Edits to a minibinder against a SUKH-4 family immunity protein

The target is a SUKH-4 family immunity protein from Micromonospora, or possibly one domain of it.

Target sequence: MNADQFAAVAFLQRWDAESVTRWSSHQEAVIRHKRARAFLLQQGLPRRSLLFEAAEPTGRTQIRRGQVCVLLGSYDEGEQFFLDVERGQVLFGAEGFDDAFPVNATVEMFAQCLLVSERVYPYYSADAGPPAFLSVARRLEALLAAVDPATYELVGSFWKTFVHDVSVGDFAVEDVDWWSP

Starting binder sequence: RRKRVKEYDLEEFEAFREFLNSLGVEVSEEKLLSLFQIFFRLFKLRNDPSDIDVESFRRFLKEKGRKFIDYWLRR

Modelled complex:
């Protein structure tokens, strides 16, 4: 088994069942994409992670760039992840803007990318400098792109921008204050 | 929730501050940082993140900044 096969097997791990938010049958009815609906009902997304805090599922929809979406959760205040209820893709955007940036082709892939980003964290050792930032960013790129290569390469890819932020040292532990032990 | 502007973003942050000043908008430093981080991420998502420069960010401010600030001030 080569290193890429090891990385792929590690990706297929799931979030712990106690650490997820699942949707109820009433809440998921608006999700017309069957596979996404089943995933949210049966497996769910992490309640809270480095990059994602699940919103309370409501079943309310909104329109972004002509796509009917439901809120999945937040990256930060006012910065949110959405599910396209028809296509099953995950999108990113900010309140007050009509943009819909690609995150992942499926909600299952999104859960895997969140898990990858969590498991590599912390990204930097003490005294890490630019060569170490680039090294961990390239590792994250390889892992995240392997989950959803087509979406990762799109213009506006959330994960590509995240990898860039890691590559410049943005995720030092002292800079992420909600991550207290 | 980052506590400070990174050194490599300082020019863009000051451009954002100047833009808010030009609109007569006064907010706490904490709120200013929060708004900057959201707006700057939108800029990065619309552009190649490795190709960021303050002049293209100033153009983005002219194009989108007022609508962004008007929304967030009403909020």
């Amino acid at each position: 088994m080569n290193a890429d096969q090891f990385a792929a097997v590690a990706f297929l791990q799931r979030w712990d069942a106690e650490s997820v938010t699942r949707w109820s049958s009433h809440q998921e009815a608006v999700i017309r994409h069957k596979r996404a609906r089943a995933f949210l009902l049966q497996q769910g997304l992490p309640r809270r992670s480095l990059l994602f805090e699940a919103a309370e599922p409501t079943g309310r929809t909104q329109i972004r760039r002509g796509q009917v979406c439901v809120l999945l959760g937040s990256y930060d205040e006012g910065e949110q992840f959405f599910l396209d209820v028809e296509r099953g893709q995950v999108l990113f955007g900010a309140e007050g803007f009509d943009d819909a940036f690609p995150v992942n082709a499926t909600v299952e892939m999104f859960a895997q990318c969140l898990l990858v980003s969590e498991r590599v964290y912390p990204y930097y050792s003490a005294d890490a400098g630019p060569p170490a930032f680039l090294s961990v960013a390239r590792r994250l790129e390889a892992l995240l792109a392997a989950v959803d290569p087509a979406t990762y390469e799109l213009v506006g890819s959330f994960w590509k921008t995240f990898v860039h932020d890691v590559s410049v040292g943005d995720f030092a532990v002292e800079d992420v204050d909600w991550w207290s032990p | 929730r980052r506590k400070r502007v990174k050194e490599y973003d300082l020019e863009e942050f000051e451009a954002f501050r100047e833009f808010l000043n030009s609109l007569g908008v006064e907010v706490s430093e904490e709120k200013l940082l929060s708004l900057f981080q959201i707006f700057f991420r939108l800029f990065k998502l619309r552009n190649d993140p490795s190709d960021i420069d303050v002049e293209s960010f100033r153009r983005f401010l002219k194009e989108k900044g007022r609508k962004f600030i008007d929304y967030w001030l009403r909020r």

All structures and binding outcomes described here were computed, and none was measured in an assay.

1. Changing Y to H at position 8, in the binder's first helix, would probably improve binding. Y8 had rested against the target's V168 and hydrogen-bonded to both the V168 backbone and D170. H8 kept the packing and the bond to D170 but gave up the backbone bond. A smaller polar ring may suit this spot beside an acidic loop, although the contacts alone did not explain the gain. This design became the incumbent, the best so far and the basis for further edits.

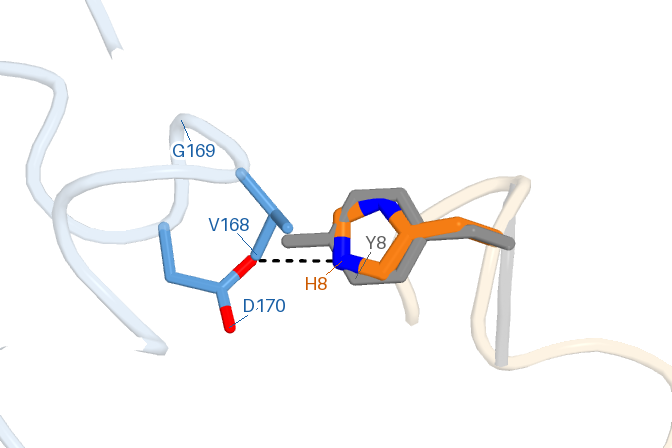
Y to H at binder position 8 beside the target's V168, G169 and D170, with the old side chain in gray, the new one in orange and target residues in blue. Throughout, dashed lines are the polar contacts of just the one model drawn; a bond that most other predictions lack is treated as absent in the text.

2. Introduced into the binder's second helix, K to E at position 44 gave a lower predicted affinity. K44 had formed a salt bridge with the target's D165. E44 touched the target's T161, but it also put a negative charge next to D165. Trading an attraction for a repulsion was the likely cost, and the incumbent stayed.

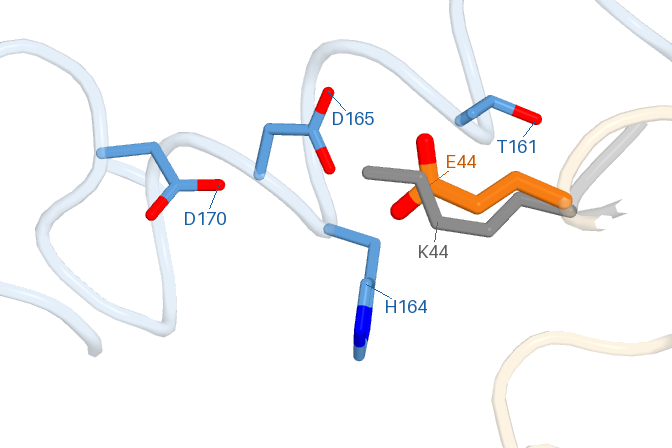
K to E at binder position 44, with the target's T161, H164, D165 and D170.

3. Benchmarked against the incumbent, the design with L to M at position 42 ranked higher for predicted binding. From the second helix, L42 had contacted the target's A94 and F97, and M42 reached F92 and F101 as well. Methionine is long, unbranched and flexible, which may have let it settle further into this aromatic patch. Elsewhere, the binder's F60 met the target's F97, and its W72 gained packing and a backbone hydrogen bond at E95, while its K6 lost a bond to the G169 backbone. M42 was carried forward.

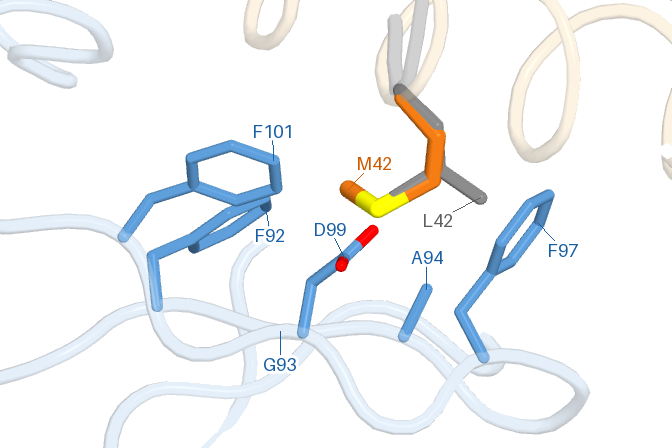
L to M at binder position 42, with the target's F92, G93, A94, F97, D99 and F101.

4. Making three edits together, I to L at position 38, F to Y at position 39 and Y to H at position 71, would probably leave binding much as it was. In the second helix, L38 kept the contact that I38 had with the target's E79 and added G78, A94 and F97, while Y39 lay against F97 as F39 had. In the third helix, H71 took over the contacts of Y71 with the target's E95 and G96. A longer tally of neighbors thus brought no evident benefit, and none of the edits was kept.

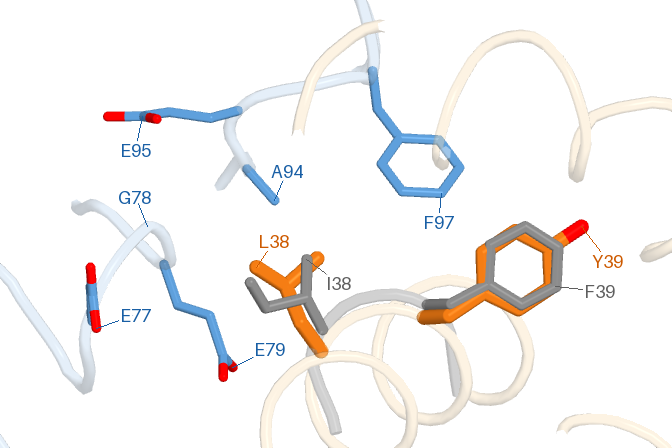
I to L at binder position 38 and F to Y at position 39, with the target's E77, G78, E79, A94, E95 and F97.

5. Introduced together, L to K at position 45, F to Y at position 60 and F to E at position 68 gave a far lower predicted affinity. L45, in the second helix, had sat against the target's F92, F101 and T161. K45 kept these neighbors and added F158, but brought a charge into largely nonpolar surroundings. In the third helix, Y60 only grazed the target's F97, and E68 set an acid against that ring where a phenylalanine had been. The cost of shielding charges from water was a plausible cause, though no single edit could be blamed. The incumbent stood.

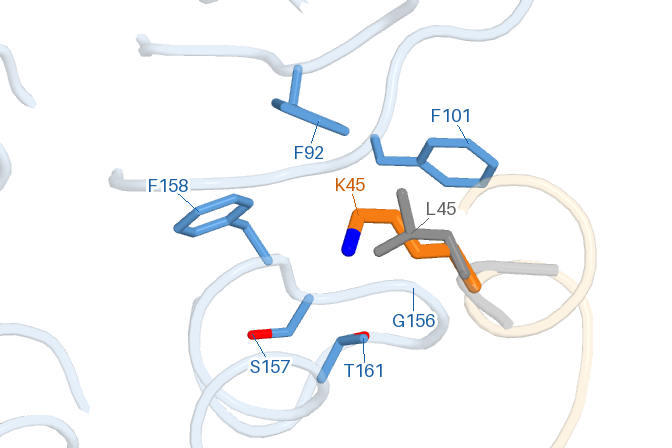
L to K at binder position 45, with the target's F92, F101, G156, S157, F158 and T161.

6. Set against the incumbent, the design with G in place of R at position 1 ranked about equally for predicted binding. At the tip of the binder's opening loop, R1 had made salt bridges with the target's E53 and D76 and leaned on W178. G1 merely brushed D177. Salt bridges on a mobile, water-exposed chain end often contribute little, which may be why these were dispensable. The edit was not adopted.

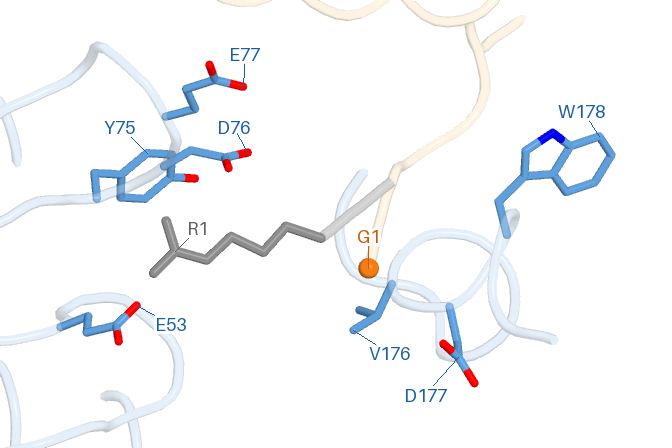
R to G at binder position 1, with the target's E53, Y75, D76, E77, V176, D177 and W178.

7. If R to E at position 2, P to A at position 49 and F to L at position 60 were combined, binding would probably be little changed. R2 had only skimmed the target's D175 and D177, and E2 found no lasting partner. In the loop after the second helix, A49 touched the target's T161 as well as H164, the partner of P49. L60 lost the contact with the target's F97. Either these changes mattered little or they offset one another, and the incumbent remained.

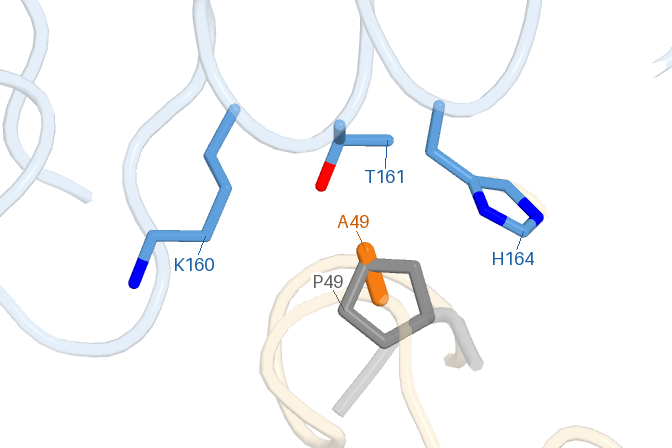
P to A at binder position 49, with the target's K160, T161 and H164.

8. The combination of R to K at position 2, M to L at position 42 and L to I at position 45 gave a weaker predicted affinity. K2 gained a salt bridge with the target's D170, and I45 added G156 to the neighbors that L45 had. Back at leucine, however, position 42 no longer reached the target's F92 and F101, and the binder's F39 and F60 came away from F97. Since design 3 had favored methionine in isolation, its reversal probably explained at least part of the decline. All three edits were dropped.

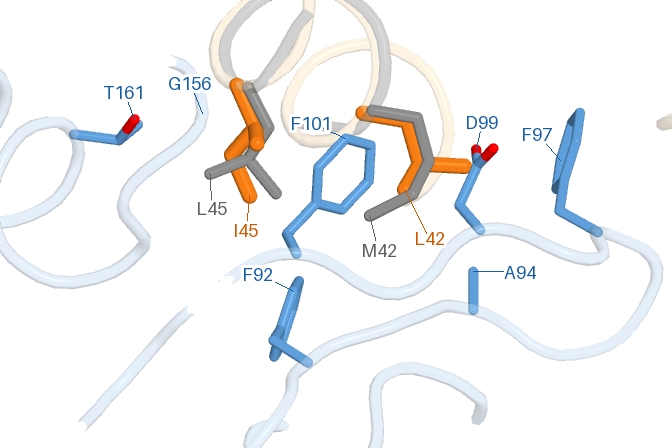
L to I at binder position 45 and M to L at position 42, with the target's F92, A94, F97, D99, F101, G156 and T161.

9. Compared with the incumbent, the design with Y to F at position 71 ranked about level for predicted binding. Both rings lay against the target's loop at E95 and G96. Together with the histidine in design 4, this suggested that the hydroxyl was unnecessary and that several kinds of ring could serve here. Y71 was retained.

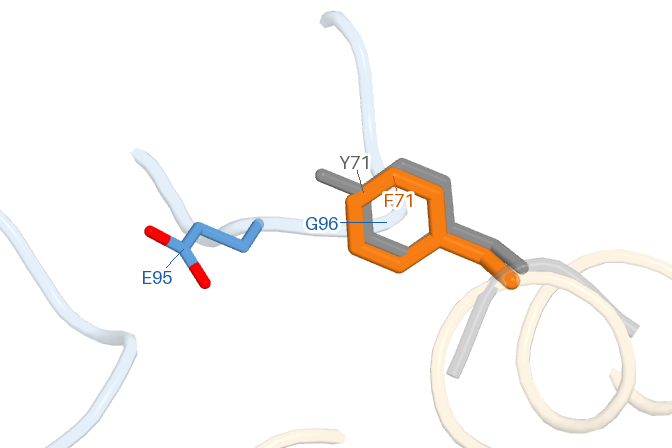
Y to F at binder position 71, with the target's E95 and G96.

10. If S to L at position 34, D to G at position 48 and P to L at position 49 were made together, binding would probably improve. In the second helix, L34 packed against the target's E77, which S34 had scarcely reached. Neither D48 nor G48 held a steady contact, though glycine removed a charge and may have loosened the loop. L49 extended from the target's H164 to K160 and T161, and the binder's I52 joined it at H164. Leucine could plausibly cover more of this target helix than proline or the alanine of design 7, but the gain could be credited only to the set. This design became the incumbent.

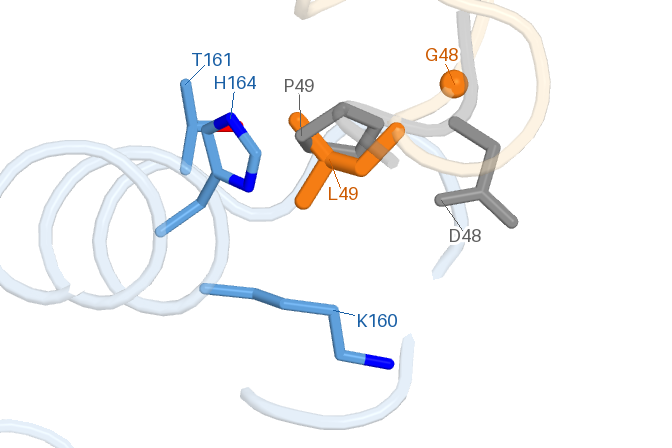
P to L at binder position 49 and D to G at position 48, with the target's K160, T161 and H164.

11. Introduced into the opening loop, R to P at position 4 left the predicted affinity about the same. R4 had paired with the target's D175 in the starting design, but had no stable partner in the incumbent, and neither did P4. The binder's R1 and K6 lost hydrogen bonds to the target's backbone at no evident cost, again suggesting a loosely held segment. The edit was not kept.

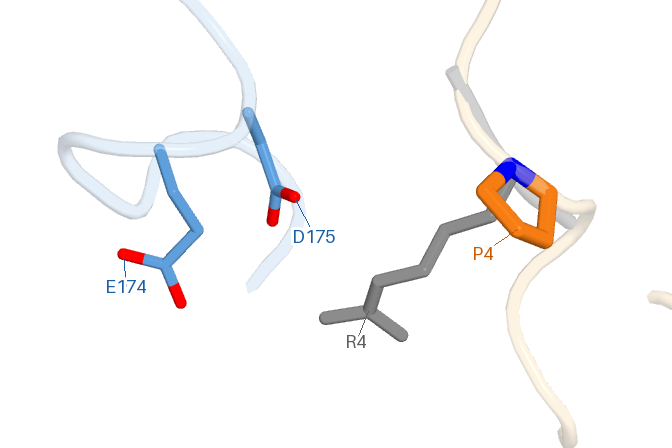
R to P at binder position 4, with the target's E174 and D175.

12. Benchmarked against the incumbent, the design with I to R at position 38, M to I at position 42 and F to H at position 68 ranked lower for predicted binding. R38 hydrogen-bonded to the target's E77 backbone and touched G78, E79 and A94. I42 kept the incumbent's contacts with the target's A94, F97 and F101, and H68 added a bond to the G96 backbone. Meanwhile, the binder's W72 lost its hold on G78 and the E95 backbone, and its F60 left F97. The more polar or branched side chains may have disturbed the fit around this target loop, though their effects could not be separated. The incumbent was unchanged.

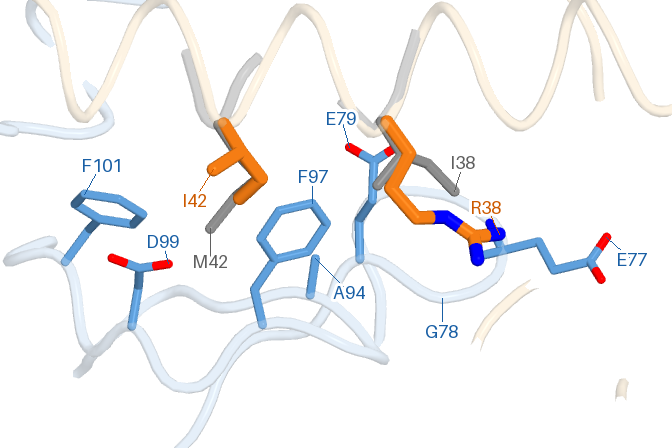
I to R at binder position 38 and M to I at position 42, with the target's E77, G78, E79, A94, F97, D99 and F101.

13. Editing R to G at position 1, R to L at position 2 and R to A at position 46 would probably have little effect on binding. G1 kept a backbone hydrogen bond to the target's D76 but lost the salt bridge to E77, and L2 lost the bond to the D170 backbone. In the second helix, A46 still touched the target's F101 but could not pair with D99. The binder's K64 took up that pairing, perhaps compensating. These edits were not carried forward.

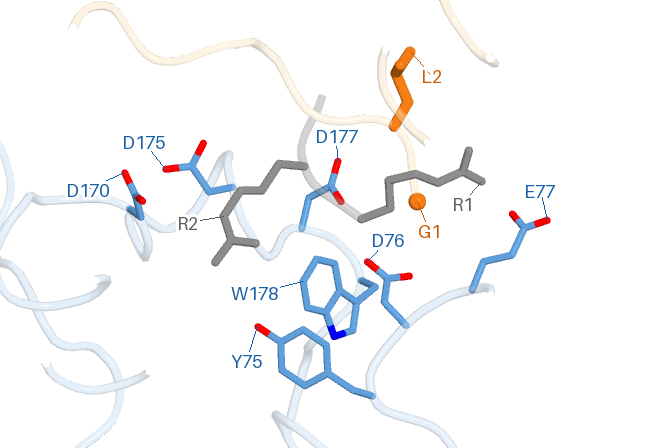
R to G at binder position 1 and R to L at position 2, with the target's Y75, D76, E77, D170, D175, D177 and W178.

14. On its own, L to N at position 45 gave a reduced predicted affinity. N45 stayed against the target's F101 and hydrogen-bonded to T161, but lost F92, and the binder's R46 lost its salt bridge to D99. A polar amide apparently could not replace nonpolar packing here. The lysine and isoleucine of designs 5 and 8 were consistent with a preference for both leucine's chemistry and its shape, although they came with other edits. L45 stayed.

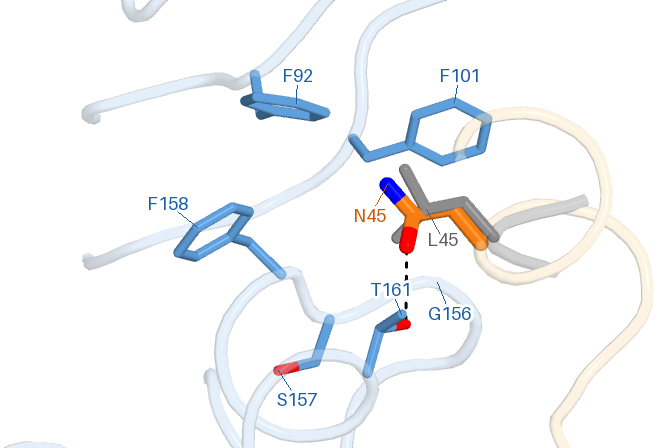
L to N at binder position 45, with the target's F92, F101, G156, S157, F158 and T161.

15. Measured by predicted binding, the design with K to F at position 44 ranked below the incumbent. F44 lay against the target's T161 and H164 but gave up the salt bridge to D165, and the binder's H8 lost its hydrogen bond to D170. Since both an acid and a neutral ring had fared worse than lysine, the pairing with D165 appeared valuable in itself. K44 was retained.

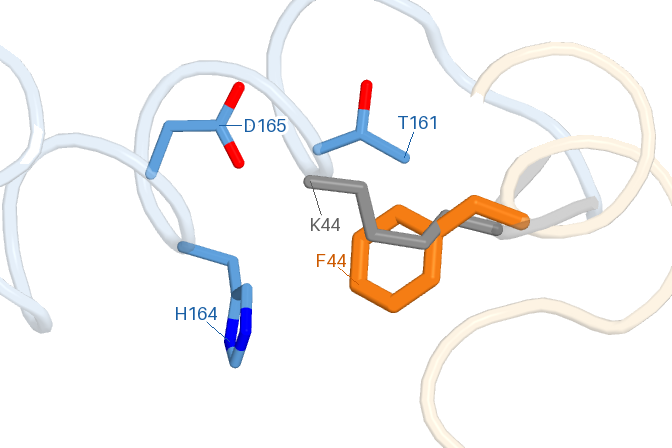
K to F at binder position 44, with the target's T161, H164 and D165.

16. If K to L at position 6, R to K at position 41 and F to L at position 60 were made together, binding would probably stay about the same. In the opening loop, L6 lost the lysine's bonds to the target's G169 and D175. In the second helix, K41 kept the arginine's packing on the target's Y75 and F92 and its salt bridge with D165, though not the one with E79. L60 again parted from the target's F97. Keeping a long, positive side chain at 41 may have preserved what mattered there. The incumbent stayed.

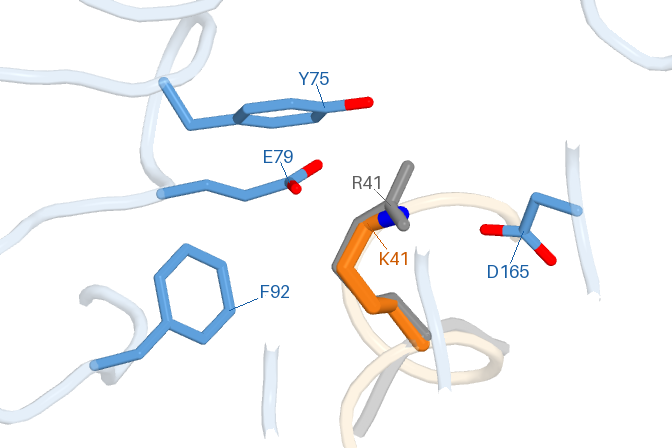
R to K at binder position 41, with the target's Y75, E79, F92 and D165.

The best design overall was design 10, which carried Y to H at position 8, S to L at 34, L to M at 42, D to G at 48 and P to L at 49. It ranked far above the starting design for predicted binding, and its interface was modelled with confidence.

Final binder sequence: RRKRVKEHDLEEFEAFREFLNSLGVEVSEEKLLLLFQIFFRMFKLRNGLSDIDVESFRRFLKEKGRKFIDYWLRR

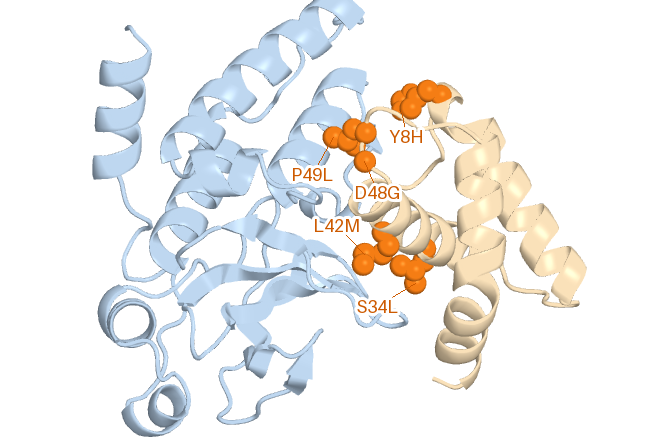
The whole final complex, with the target in pale blue, the binder in pale orange and the side chains that differ from the start as orange spheres.

Against this target, the predictions favored a nonpolar center supplied by the binder's second helix, with methionine at 42 against the target's A94, F97 and F101, and leucine at 45 against F92, F101 and T161. Beside that center, they favored lysine at 44 facing the target's D165, and accepted arginine or lysine at 41. Histidine was preferred to tyrosine at 8, by the target's V168 and D170. Leucines at 34 and 49 with glycine at 48 were favored as a group. The binder's F68 and W72 covered the target's loop from E95 to F97 and appeared worth keeping, though neither was tested alone. Binder positions 1, 2, 4, 6, 46 and 71, and leucine at 60, looked more forgiving.

The predictions argued against removing the positive charge at 44, putting a polar side chain at 45, or returning 42 to leucine. With less certainty, they also disfavored isoleucine at 42 or 45, arginine at 38, and polar replacements at 68. A new hydrogen bond or an extra neighbor was not enough to raise predicted affinity when it came at the expense of the central packing or the pairing with the target's D165.